Researcher: How does a small protein grip a surface crowded with lysines and arginines? Acidic groups can pair with them, but water competes for every charge, and the hydrophobic patches lie scattered between flexible side chains. That is the problem at this site on pyridoxamine 5'-phosphate oxidase, and the binder is a helical minibinder of 65 residues.

Target sequence: MDLVIDWRTIRKHFNKSFASNFYVSIASVDVNNNPTVTPIGSLFLNDNPTGFYFEKFPSKLPVHATTNKNICILGVNSNRLFWIKSLFKEKFDTPPAIKLYGVLGEKRKATQKEIERLNRRMKRTNALKGNAYLWKKMDYVRVITFTRVEKINLGKMTSNI

Starting binder: GLLAILYEMLKDAPPPERRIIRAAIRYRLDNGPSNDEVLDYAEELLEEYYDEYAKKNGGDDDDDN

This is the structural model for those sequences.
């Protein structure tokens, strides 16, 4: 799998990941070389190999980026029907999980289009008070430049993809 | 078998998944299709759902307008 050639397939995978989960997992490394994982529900992938997520609440990600900007994002397609089909056939037709490697970039004001993408994604959880608290007034994004991609290896079940 | 798995999934399926599972069960009960054909049909419906989800939830179709 190649980052540039397969970028459309990668974006489609992450759409499936968000359709079956509420978040992706982003790994980062602190100054003492300790890894941590941050759940992020507001990751979006652009039409080129870049992305962004909304930063409202404190997290370890921007703190870790002061000394090590390298991150890894894990997206899993957790849809039960997809997994049952794959297990029944003993074969995955599309990747069950993808890792995106990249570098964490600057924090900047979100564009109106980026805010609209967030609003569309969060529309599904409707107008619950907790949903409004979590996802309203998302004014800032953190940009990401991707550098490479890896498919998760499940032996012979993933050998054809 | 597959039908029993589909009925078990239906017990706690959210609305979009529930619709797909019911369609797969109906297709399976037709007695013509193999289990593989039923699963391929269900995957086709799931791919349609993902495409609609992306349009409605800020996925790939942001680039179309």
């Amino acid at each position: 799998m190649d980052l540039v050639i397969d970028w459309r397939t990668i974006r489609k995978h992450f759409n499936k990941s968000f359709a079956s989960n509420f978040y992706v997992s982003i790994a980062s490394v602190d100054v003492n070389n300790n890894p941590t994982v941050t759940p992020i529900g507001s990751l979006f992938l652009n039409d080129n190999p870049t992305g962004f997520y909304f930063e409202k609440f404190p997290s370890k990600l921007p703190v870790h980026a002061t000394t090590n900007k390298n991150i890894c994002i894990l997206g899993v397609n957790s849809n039960r029907l997809f997994w049952i089909k794959s297990l029944f056939k003993e074969k995955f037709d599309t990747p069950p999980a993808i890792k995106l490697y990249g570098v964490l970039g600057e924090k900047r004001k979100a564009t109106q289009k980026e805010i609209e993408r967030l609003n569309r994604r969060m529309k599904r959880t409707n107008a619950l008070k907790g949903n409004a608290y979590l996802w309203k007034k998302m004014d800032y994004v953190r940009v990401i430049t991707f550098t490479r991609v890896e498919k998760i290896n499940l032996g012979k079940m993933t050998s054809n993809i | 078998g597959l039908l029993a798995i589909l009925y078990e999934m239906l017990k706690d399926a959210p609305p979009p998944e529930r619709r797909i599972i019911r369609a797969a069960i109906r297709y399976r009960l037709d007695n013509g299709p193999s289990n593989d054909e039923v699963l391929d049909y269900a995957e086709e419906l799931l791919e349609e759902y993902y495409d609609e989800y992306a349009k409605k939830n800020g996925g790939d179709d942001d680039d179309d307008n």

Modeller: Every structure and binding change here is a computational prediction, not an observation. In the starting model, the binder's first helix lies against target R80, L81, I84 and F88. Its third helix runs from target F88 and K89, past K16 and A19, to R121 and R124, and its acidic tail reaches R11. Each round is compared with the working design, the best so far.

Researcher: Take L6Q. Binder L6, in the first helix, only grazes target L81. How would the affinity compare?

Modeller: It is predicted to be lower, and the variant has no reliable docked position. So slight a contact hardly explains that. The leucine may support the binder's own fold, a job a polar glutamine does poorly.

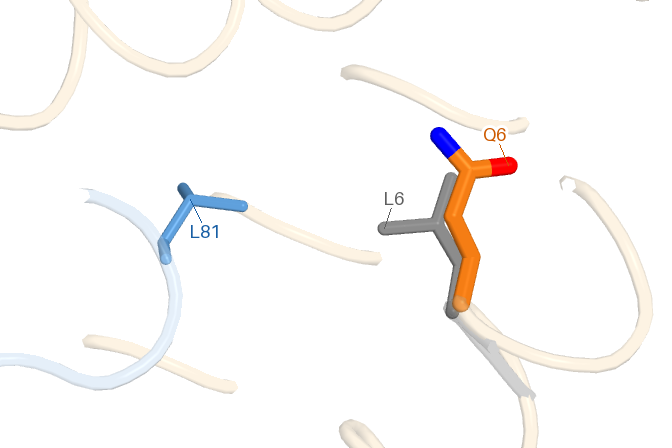
L6Q near target L81, with the variant laid onto the earlier pose; in close-ups the old side chain is gray, the new one orange and the target blue. Only one of the repeated predictions is pictured each time, with dashes for its possible hydrogen bonds; the description keeps to bonds found in a majority of the models.

Researcher: In M9R/L39H, binder M9 rests on target R80, L81 and I84, with a backbone hydrogen bond to R80, while L39 lies against K85 and F88. What is the effect?

Modeller: Unfavourable: predicted binding suffers, and the placement is uncertain. Both mutations put polar groups on hydrophobic contacts, and the arginine would bring positive charge near target R80. Either could be responsible.

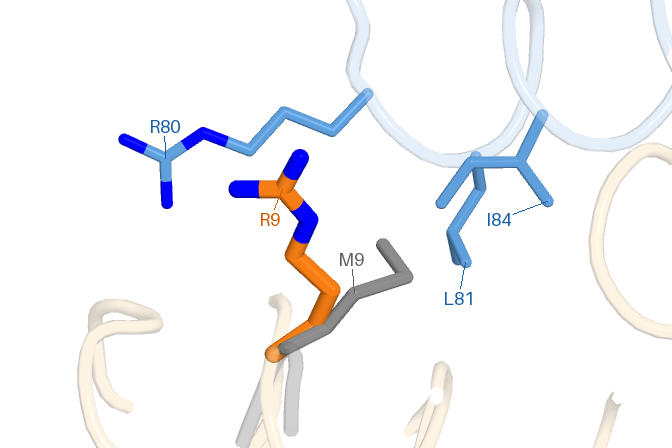
M9R with target R80, L81 and I84.

Researcher: Is D36Q/Y53R neutral? Both are in the third helix, where D36 touches target K89, and Y53 lies against F18, A19 and R124 and hydrogen-bonds to the F18 backbone.

Modeller: No, it is predicted to be detrimental, with no trustworthy pose. Removing an acid and adding an arginine probably suits this basic surface badly, and a ring is lost too, but the two mutations can't be separated.

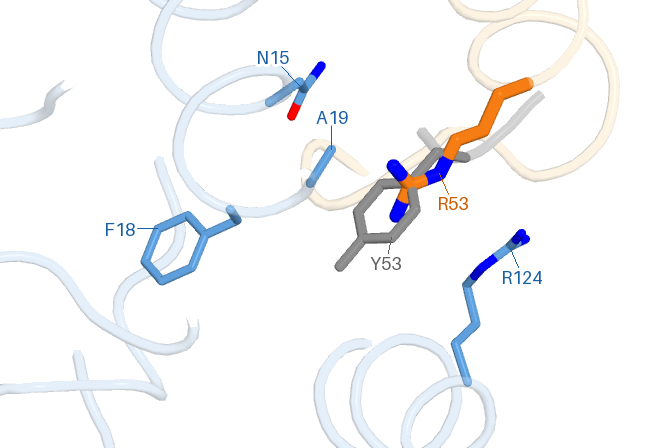
Y53R with target N15, F18, A19 and R124.

Researcher: Which way would L6I/E47L move binding? Binder L6 has its glancing contact with target L81, and E47 forms a salt bridge with target K16.

Modeller: Downward, in the prediction, and the docking is unresolved. Leucine cannot make that salt bridge, and the branched isoleucine may fit the helix less well. The shares are unknown.

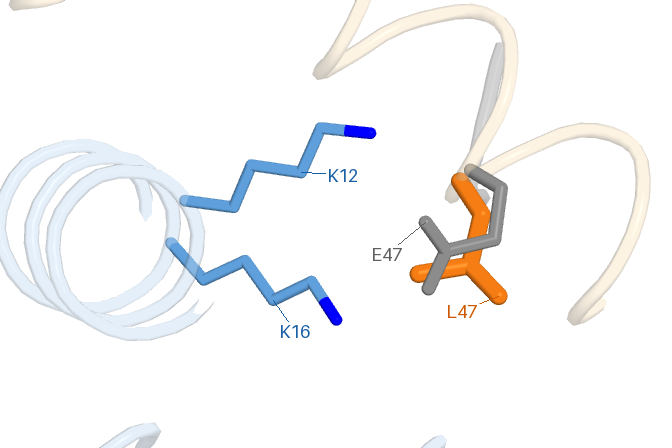
E47L with target K12 and K16.

Researcher: Does L2Q/Y50F strengthen binding? Binder L2 sits on target F88. Y50, in the third helix, lies against target K16 and A19 and hydrogen-bonds to N77.

Modeller: No, predicted binding weakens, and the model cannot place the variant with confidence. A hydrophobic partner for F88 and a hydrogen-bonding hydroxyl go together, so either loss might matter. The starting binder remains the working design.

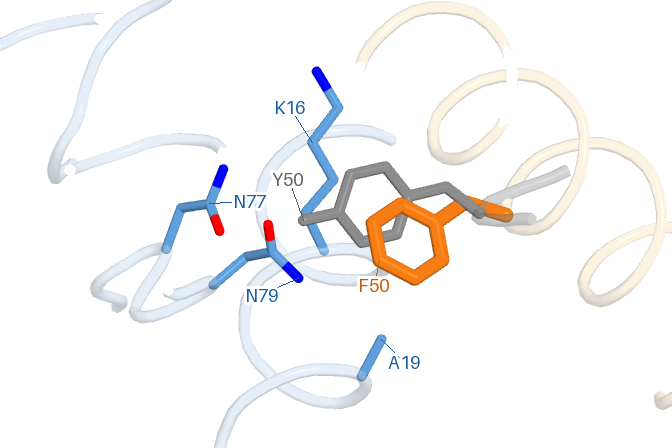
Y50F with target K16, A19, N77 and N79.

Researcher: Imagine only Y50W, replacing that same tyrosine beside target K16, A19 and N77. How does the affinity compare?

Modeller: Predicted affinity is far higher, and Y50W enters the working design. The tryptophan keeps target K16 and trades A19 and N77 for N79 and F82. Its larger ring probably fills the space between the lysine's carbon chain and the phenylalanine better. That appears to outweigh losing the N77 hydrogen bond and, elsewhere, binder D40's salt bridge to target K85.

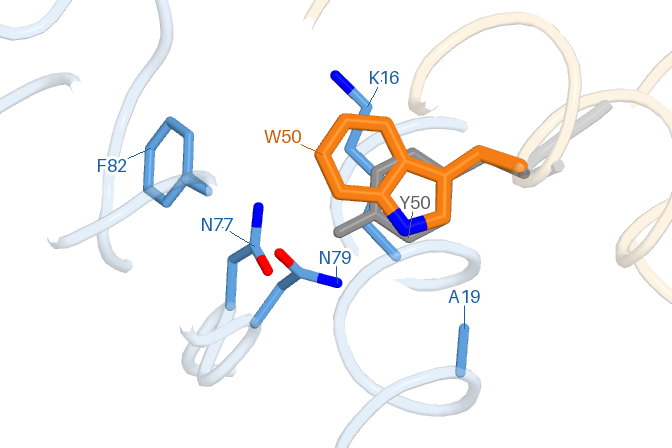
Y50W with target K16, A19, N77, N79 and F82.

Researcher: How would you characterise L2V/D51S? Binder L2 covers target F88, and D51 now has a salt bridge to target K12.

Modeller: Very unfavourable: predicted binding falls a long way, and no dependable pose emerges. Valine may be too short for F88, and serine has no charge to offer K12. Neither can be blamed alone.

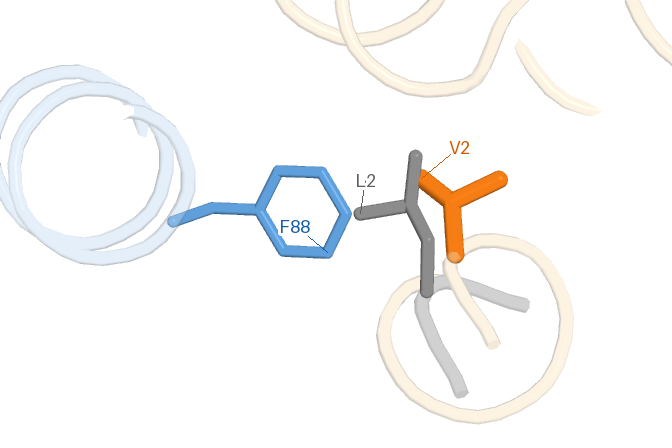
L2V with target F88.

Researcher: Is L2F, by itself at that contact with target F88, neutral?

Modeller: No, the model finds it detrimental. The new ring still meets F88, but binder M9 loses its backbone hydrogen bond to target R80, and E43 its salt bridge to K85, although N57 gains contact with R121. The extra bulk may shift the first helix. Leucine's size and shape seem to suit this spot.

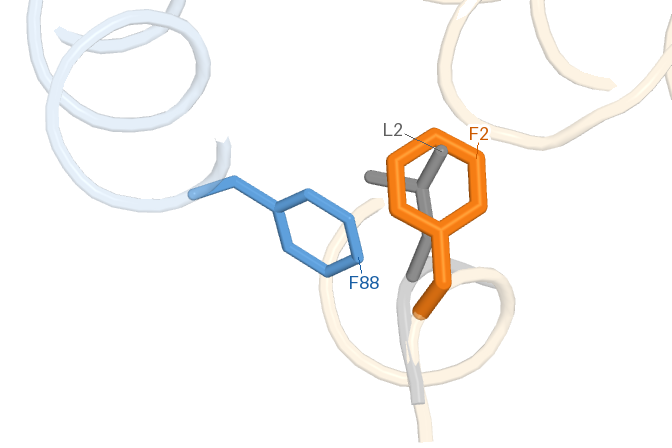
L2F with target F88.

Researcher: Binder G59, in the tail, just brushes target N15 and R117. In what direction would G59Y move binding?

Modeller: Predicted binding stays about where it is, so the mutation isn't kept. Yet the tyrosine reaches target F14, N15, F18, F44 and R121, with a backbone hydrogen bond to R11. Those contacts don't explain the flat result; perhaps ordering a flexible tail costs what they gain.

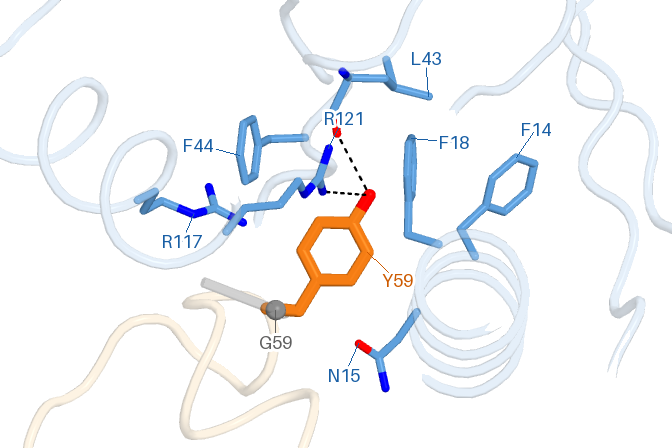
G59Y with target F14, N15, F18, F44, R117 and R121.

Researcher: Does E47K/D63Q strengthen binding? Binder E47 now pairs with target K12 and K16. D63, in the tail, pairs with target R11 but sits near the target's own D47.

Modeller: No, predicted binding is far weaker. Neither new residue holds a steady contact, and binder I5 comes off target F88. Losing the salt bridges while facing lysines with a lysine is the likely cause, though the effect belongs to the pair.

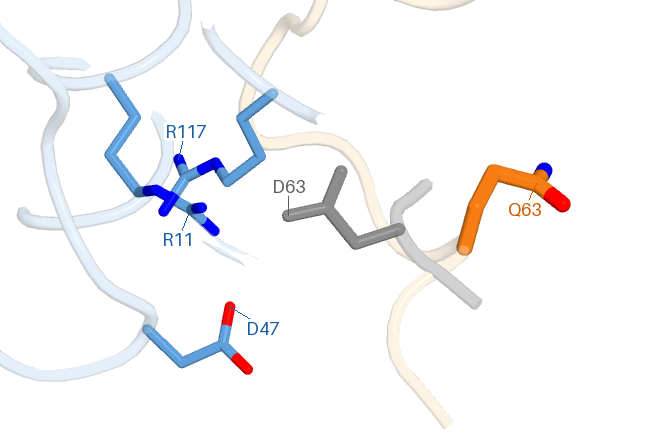
D63Q with target R11, D47 and R117.

Researcher: Consider I21A/N57D. Binder I21, in the second helix, rests on target L81. N57, ending the third, makes a backbone-to-backbone hydrogen bond with target R121. What happens to affinity?

Modeller: It is expected to be lower. The aspartate forms salt bridges with target R121 and R124, but the alanine hardly reaches L81. Target R80 also loses its salt bridge with binder E17 and its hydrogen bond with M9, though E17 finds the R80 backbone instead. Disruption there may outweigh the new charge pairs.

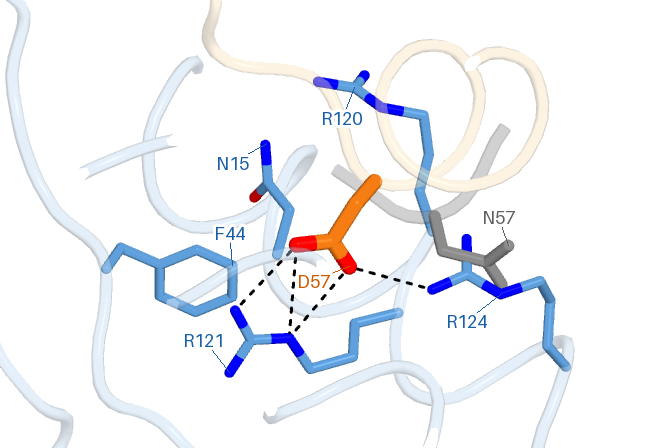
N57D with target N15, R120, R121 and R124.

Researcher: And the effect of N57Y/D60Y? Binder N57 has that backbone bond. D60, in the tail, forms salt bridges with target R11 and R117, makes backbone hydrogen bonds to R11 and N15, and touches L45.

Modeller: Favourable: predicted binding improves, and both join the working design. Y57 keeps the bond to target R121 and lies against K123 and R124. Y60 gives up the salt bridges, but contacts R11 and N15 and hydrogen-bonds to the R11 backbone. Rings can lie along lysine and arginine side chains, which may be the benefit, though neither tyrosine can claim it alone.

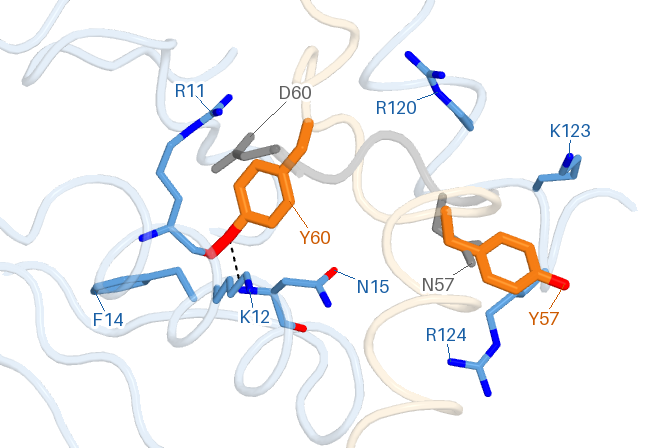
N57Y and D60Y with target R11, N15, K123 and R124.

Researcher: Is E43G/K56E neutral? In the third helix, E43 leans on target K85 and forms a salt bridge with it, while K56 skims target R120 and K123.

Modeller: No, it is predicted to be beneficial, and both are carried forward. G43 only brushes K85 and E56 only brushes R120, so direct contacts don't account for it. Replacing a lysine with an acid near basic residues may help at a distance, but that is an inference about a paired change.

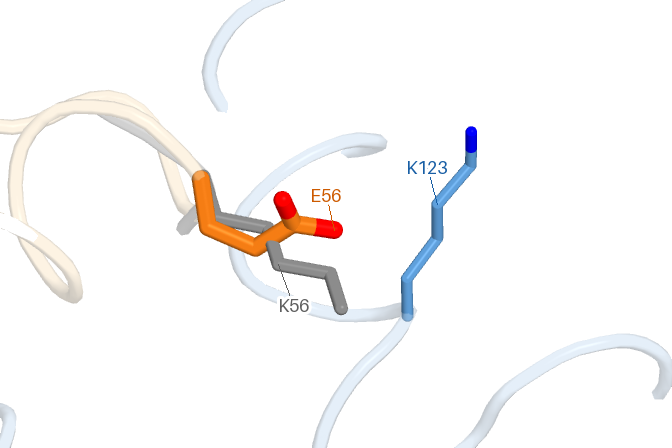
K56E with target K123.

Researcher: Which way does I21A alone move binding? In this working design, binder I21 has only a faint contact with target L81.

Modeller: Downward, by the prediction. The alanine keeps no steady contact, and binder E17 again moves onto target N79 and the R80 backbone. Isoleucine may brace this part of the binder. It also suggests that N57D need not have caused the earlier decline.

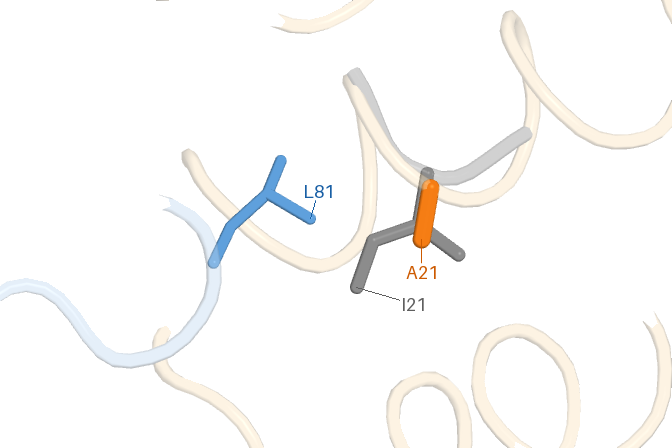
I21A with target L81.

Researcher: Does Y53F/D64E strengthen binding? Binder Y53 lies against target F18, A19 and R124 and hydrogen-bonds to the F18 backbone. D64, in the tail, pairs with target R11 and presses against the like-charged D47.

Modeller: No, predicted binding stays about the same, and the working design stands. F53 keeps the ring contacts without the hydrogen bond, while E64 has no lasting partner.

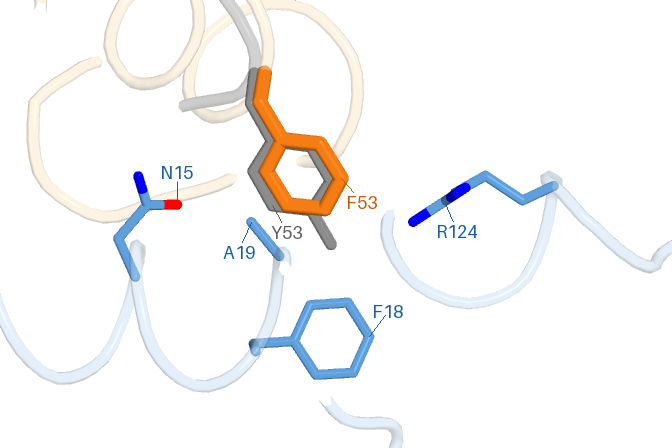
Y53F with target N15, F18, A19 and R124.

Researcher: Imagine just D64E, at that position beside target R11 and D47. How does the affinity compare?

Modeller: It is predicted to be comparable, so this isn't kept either. E64 again makes no steady contact; losing an attraction and a repulsion together may cancel out. Set beside the previous round, this suggests that binder Y53's hydroxyl adds little.

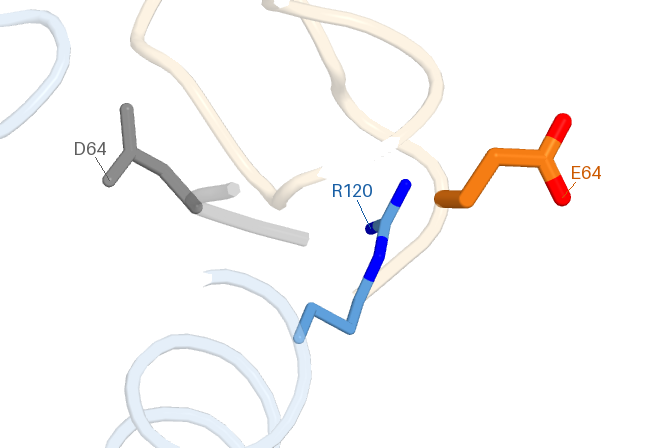
D64E near target R120, with the old binder laid onto the new pose.

Researcher: Which design is best overall?

Modeller: The one carrying E43G/Y50W/K56E/N57Y/D60Y. It is predicted to bind far better than the start, and its modelled interface is confident.

Final binder: GLLAILYEMLKDAPPPERRIIRAAIRYRLDNGPSNDEVLDYAGELLEEYWDEYAKEYGGYDDDDN

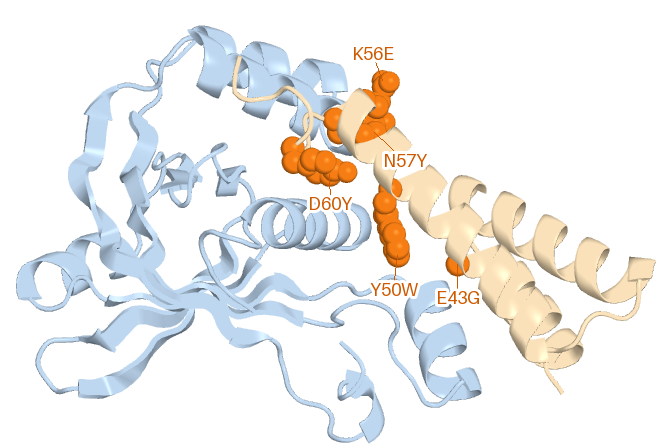
The final complex, with the target pale blue, the binder pale orange and side chains that differ from the start as orange spheres.

Researcher: What does this target want from a binder?

Modeller: The predictions favor hydrophobic packing backed by well-placed acids. The clearest gain is tryptophan at binder position 50, against target K16, N79 and F82. Beyond it, they favor an aromatic ring at 53 over target F18 and A19, and tyrosines at 57 and 60, supported only as a pair, along target K123, R124 and R11.

At the other end, binder L2, I5, M9 and L39 cover the patch around target L81, I84 and F88, while L6 and I21 seem to matter despite little contact. Binder D12 and E17 pair with target R80, D40 with K89, and E47 with K16.

The predictions argue against a bulky ring at binder position 2, glutamine at 6 and alanine at 21. From paired mutations, they also caution against polar groups on the hydrophobic patch, removing the acids at 47 and 51, and adding positive charge opposite this basic surface. Extra contacts or salt bridges alone do not guarantee better predicted binding.